User: The target is a GIY-YIG nuclease family protein from Agromyces, possibly just one domain: MRRDSGHGYSLSDMQTYGAEDASDLETILDALDGGESQRRPAEPGKAWKSILRAPRHALGALDLASVPTDPGVCVVFDGDEPVFVGRASGREGLRGRLRAHRATDTDLSRSTLRASVAVDVLGISRWTARQRPSVISEKFIDPVNGYLADCVVAWVVCTDEPATRQLKSRLLAEYVPEYNLEA
The starting minibinder is: MKEEIEKLIELIEELEEYLGPAYAKNQFKFIENIVKNYPEEKALEIIERVYKQLKKDYEVLKKLEKEQ
Where does it sit?

Model: Its three helices lie across two target patches: a greasy one around L25, I28 and L32, and the stretch from L122 to F140. All structures and outcomes here are computed, and none is confirmed by experiment. Each round mutates the binder and is compared with the best design so far.

User: What is the expected effect of Q53I on binding?

Model: Likely improved over the start, so it is kept. In helix 3, glutamine rests against the target's S125, whereas isoleucine packs against its L32 and W127. A branched hydrocarbon probably suits those nonpolar neighbours better than an amide does.

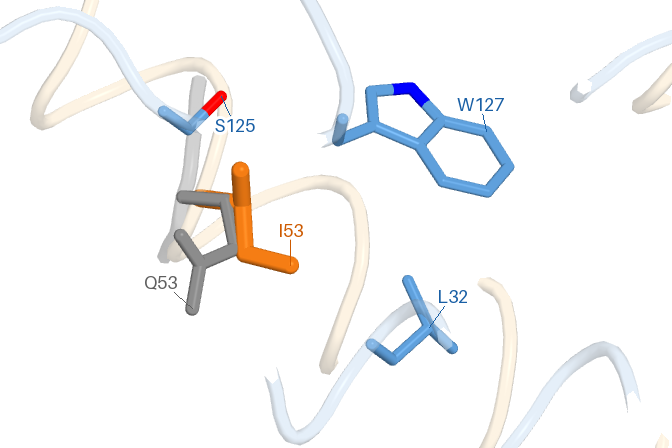
Q53I by the target's L32, S125 and W127, with the old side chain gray, the new one orange and target residues blue. Throughout, dashed lines are the polar contacts of just the one model drawn; the text goes by what most predictions agree on, which may be fewer bonds.

User: Is K29A harmful or helpful to the complex?

Model: Neither; it is predicted to be roughly neutral and is not kept. In this background, neither lysine nor alanine at this helix 2 position touches the target steadily. The pose shifts, but the lysine seems dispensable.

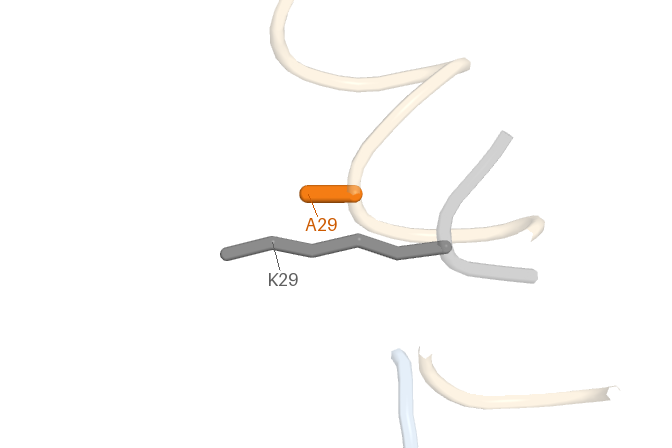
K29A, with no target residue close enough to draw.

User: Do N26T, N37L and R49E together help or harm?

Model: They harm predicted binding greatly and are dropped. In helix 2, position 26 only grazes the target around Q131 and R132 either way, and 37 makes no steady contact. In helix 3, R49 packs against the target's L32 and forms a salt bridge with its D33, while glutamate merely brushes L32. Repulsion from D33 is plausible, but no single mutation can be blamed.

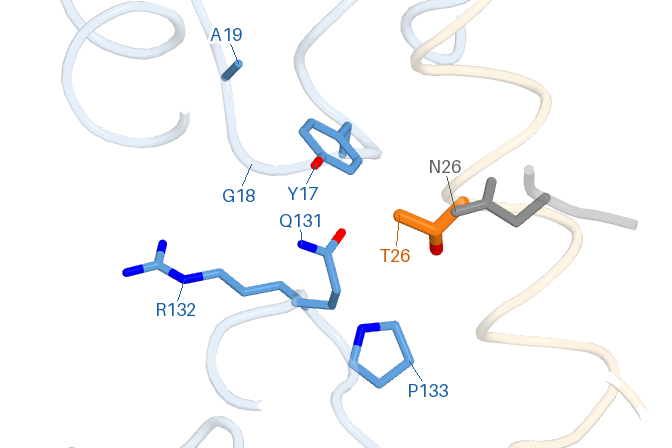
N26T near the target's A19, Q131, R132 and P133.

User: Suppose R49S, V50I and L61F were present. Would it bind more poorly?

Model: No, it is predicted to be about as good, and they are not kept. All lie in helix 3. Serine gives up the salt bridge to the target's D33, and position 50 trades the target's L32 for W127. Phenylalanine covers the target's I124 and F140 as leucine does, suggesting that either large hydrophobe fits.

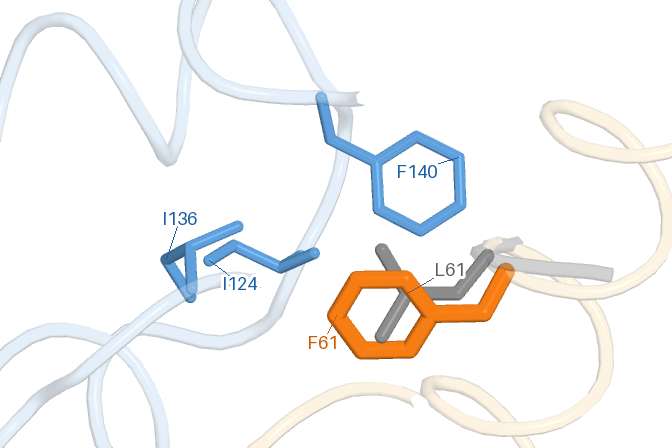
L61F beside the target's I124, I136 and F140.

User: How is R49H alone expected to compare?

Model: Likely comparable, so arginine stays. Histidine packs against the target's L29, replacing contacts with its L32 and D33. The salt bridge therefore looks optional.

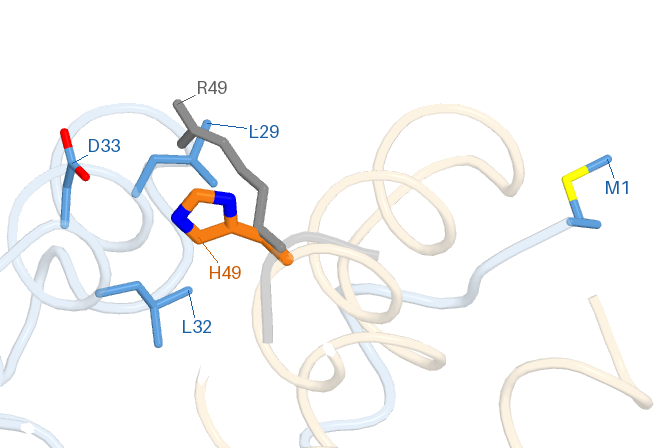
R49H near the target's L29, L32 and D33.

User: Are N33F, I34L and V60Y good or bad for the complex?

Model: Very bad in the prediction, and they are discarded. Beforehand, helix 2's N33 hydrogen-bonds to the backbone of the target's A19, I34 skims the target's A22 and I28, and helix 3's V60 sits against its G123. Afterwards the binder cannot be placed reliably. The new aromatic rings may be too bulky, but there are no contacts to confirm that.

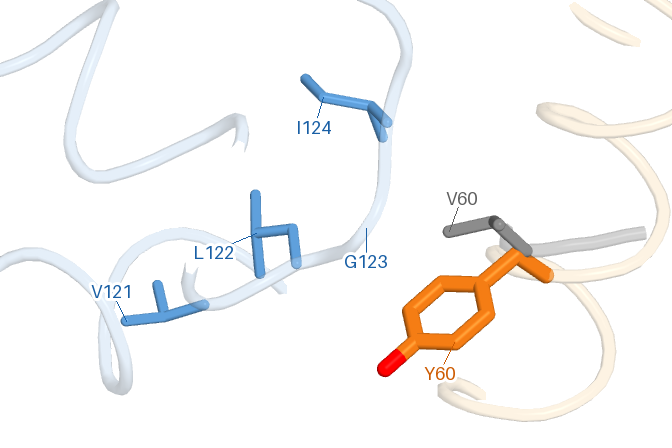
V60Y by the target's L122, G123 and I124.

User: Is E65P harmful or helpful?

Model: Strongly harmful, the prediction suggests, so glutamate stays. Near the end of helix 3, E65 forms a salt bridge with the target's K139 and packs against its F140. Proline makes no steady contact, and the binder's Q68 and Y23 also lose hydrogen bonds to the target. Proline lacks both the charge and a backbone NH, so it may disturb the helix as well as remove the bridge.

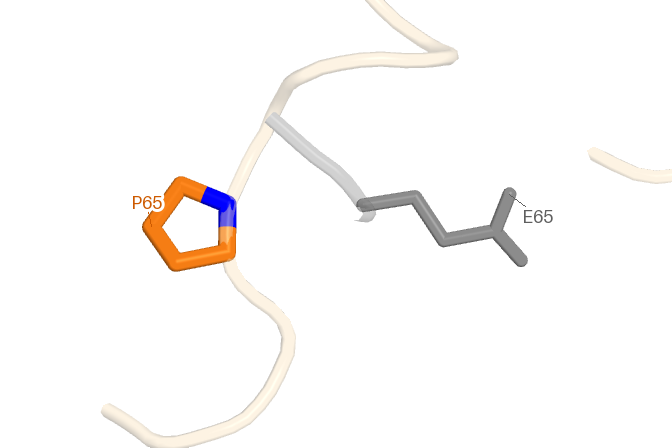
E65P, with the old binder laid onto the new pose and no target residue close enough to draw.

User: Would F30L make it a poorer binder?

Model: No, about as good by prediction, and it is not kept. In helix 2, phenylalanine touches the target's A22, I28 and W127; leucine reaches its A19 and L25 instead. New hydrophobic contacts may offset the lost ones.

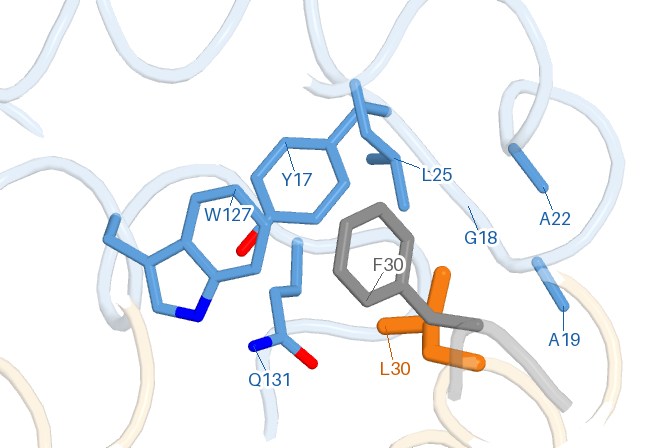
F30L among the target's A19, A22, L25 and W127.

User: What binding outcome is expected for Y38L?

Model: Likely comparable, leaving the best design so far unchanged. This loop tyrosine packs against the target's L25 and I28 and hydrogen-bonds to the backbone of its A22, D24 and L25. Leucine touches the target's A19 and A22 in a shifted pose. A new salt bridge from the binder's K42 to the target's E26 may compensate.

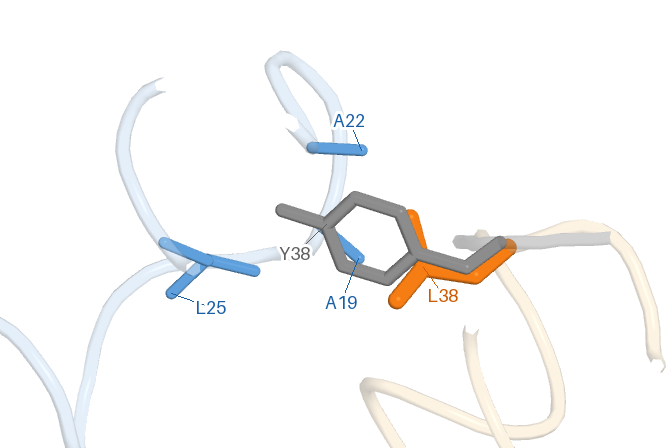
Y38L near the target's A19, A22 and L25, with the old binder laid onto the new pose.

User: Do F30L, Y38F and V60I harm or help the complex?

Model: They harm it in the prediction and are dropped. The pose shifts: L30 meets the target's M14 and W127, F38 touches only its A22, and I60 stays on its G123. The binder's V50 and I53 both leave the target's L32. That also happens with Y38L at no clear cost, so the contacts don't fully explain the decline.

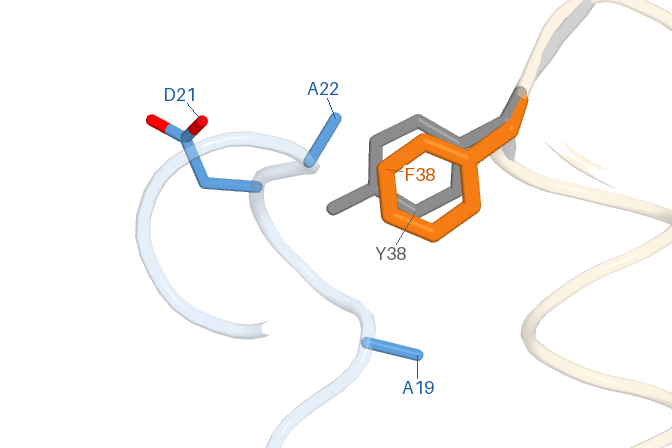
Y38F near the target's A19, D21 and A22, with the old binder laid onto the new pose.

User: Are A22D, Q27H and Y38F harmful or helpful?

Model: Helpful, going by the prediction, and all three join Q53I. In helix 2, aspartate rests on the target's P133 as alanine did. Histidine keeps glutamine's hydrogen bond to the target's W127 and packs against its Q131 instead of bonding to it. F38 gives up the hydroxyl's bonds but this time stays on the target's L25 and I28, a suitably greasy seat. The gain cannot be assigned to one mutation.

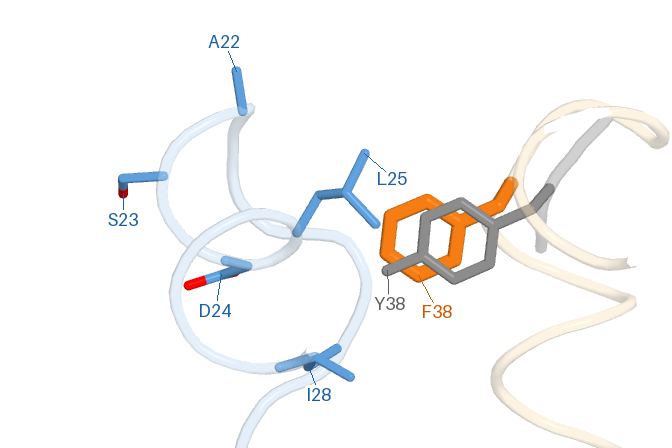
Y38F by the target's A22, D24, L25 and I28.

User: Suppose L61A were present. Would binding suffer?

Model: Yes, severely in the prediction, so leucine stays. It packs against the target's I124 and F140, while alanine hardly reaches F140. The binder's E65 also loses its salt bridge to the target's K139. With phenylalanine tolerated earlier, this position seems to need hydrophobic bulk.

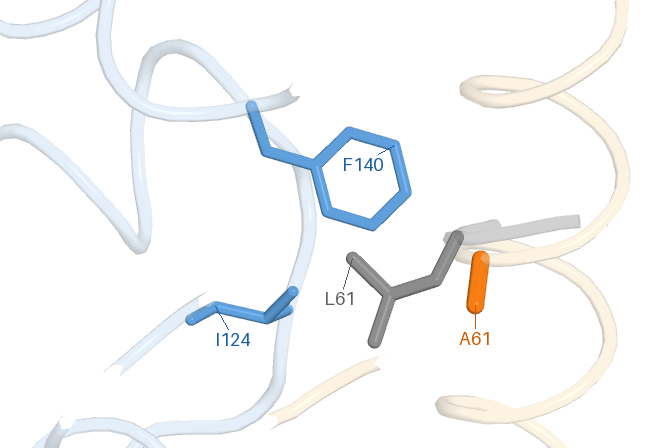
L61A facing the target's I124 and F140.

User: What is expected from D22M, I46M and R49N?

Model: Binding is likely comparable, and they are not kept. Methionine at 22 still touches the target's P133, suggesting that the charge is not essential. In helix 3, position 46 leaves the target's L25 and I28, and 49 loses its bridge to the target's D33. The pose shifts, and the contacts don't show why these losses cost so little.

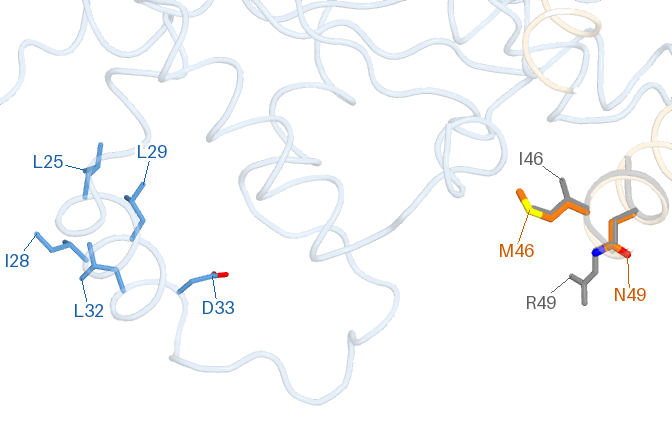
R49N and I46M near the target's L25, I28, L32 and D33.

User: Is V60T harmful or helpful to the complex?

Model: Neither, by prediction, so valine stays. Threonine has nearly the same shape and lies against the target's G123 in the same way. Size may matter more than polarity here.

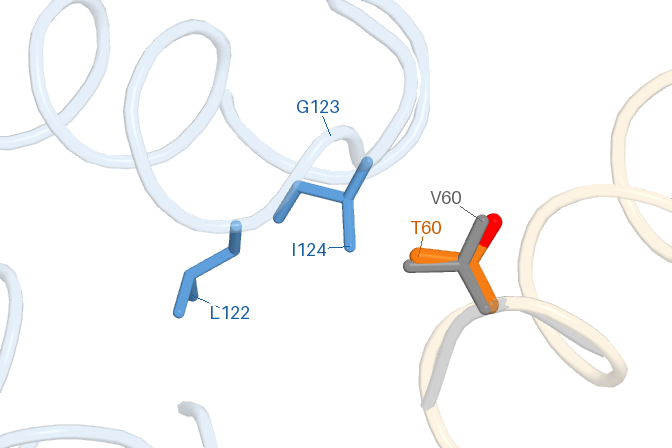
V60T beside the target's L122, G123 and I124.

User: Does N33Q help or harm?

Model: Neither, as modelled, and it is not kept. In this background neither amide contacts the target steadily, so the extra length probably has little to act on.

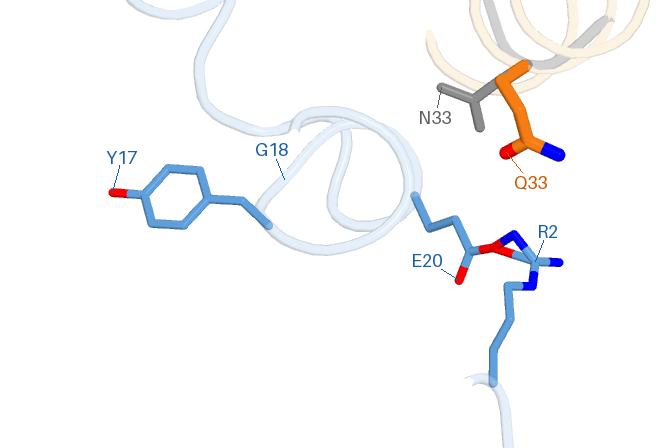
N33Q near the target's Y17, G18 and E20.

User: With Y18H, L54M and D57N, would it bind more poorly?

Model: Yes, far more poorly in the prediction, and they are discarded. Helix 1's Y18 packs against the target's F140 and shares a backbone hydrogen bond with its S137. In helix 3, L54 grazes the target's W127, while D57 hydrogen-bonds to its T128 and to both the side chain and backbone of its S125. The variant has no dependable placement. Asparagine may accept those bonds less well than a carboxylate, though the other mutations could be responsible.

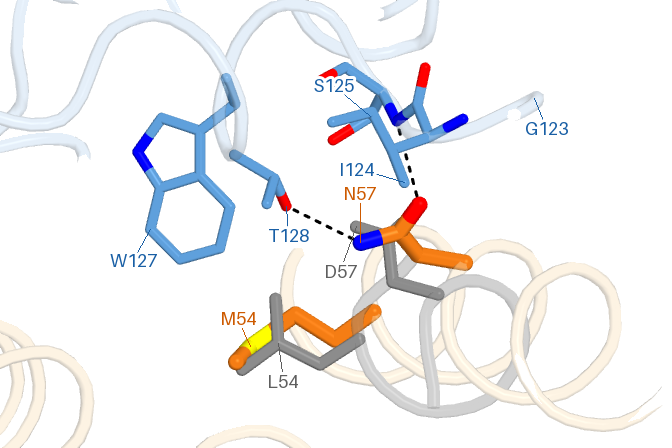
D57N and L54M near the target's I124, S125, W127 and T128.

User: What is the expected outcome of K7E, H27T and V50L?

Model: Likely much impaired, so they are dropped. Position 7, in helix 1, stays clear of the target. Threonine at 27 loses the hydrogen bond to the target's W127 and the packing against its Q131, and position 50 moves from the target's L32 to W127. The binder's Y23 also lets go of the target's T128 and Q131. Threonine may be too short, but it is not tested alone.

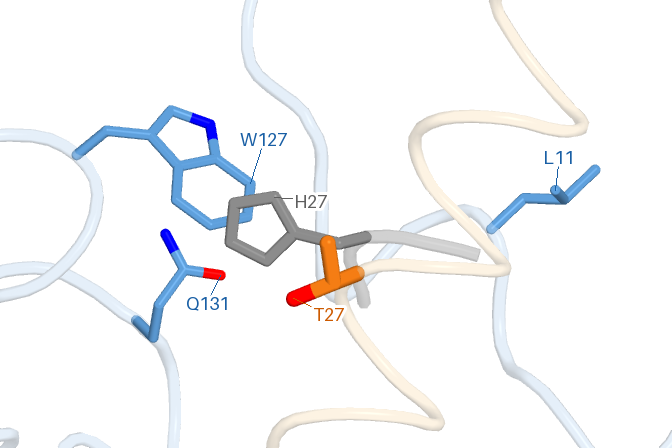
H27T near the target's L11, W127 and Q131.

User: Which design comes out best?

Model: The one carrying A22D, Q27H, Y38F and Q53I, with a confidently modelled interface and far better predicted binding than the start: MKEEIEKLIELIEELEEYLGPDYAKNHFKFIENIVKNFPEEKALEIIERVYKILKKDYEVLKKLEKEQ

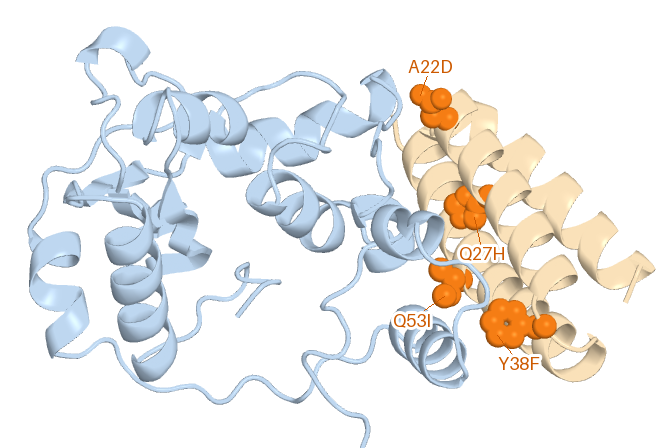
The final complex, with the target pale blue, the binder pale orange and side chains that differ from the start as orange spheres.

User: What does this target want from a binder?

Model: The predictions favor an isoleucine-like hydrophobe at binder position 53, against the target's L32 and W127, and a large hydrophobe at 61, against its I124 and F140. Single mutations support both. The binder's F30, F38, I46 and V50 cover the target's L25, I28 and L32 patch, with some freedom of substitution.

On the polar side, they favor glutamate at 65 beside the target's K139. Less certainly, they favor aspartate at 57 for the target's S125 and T128, histidine or glutamine at 27 for its W127, and the tyrosines at 18 and 23 for its F140 and T128. Binder positions 22, 29 and 49 look fairly permissive, and 60 accepts valine or threonine.

They disfavor alanine at 61 and proline at 65. An acid at 49, aromatic rings at 33 and 60, asparagine at 57 and threonine at 27 are also suspect, though each appears only alongside other mutations.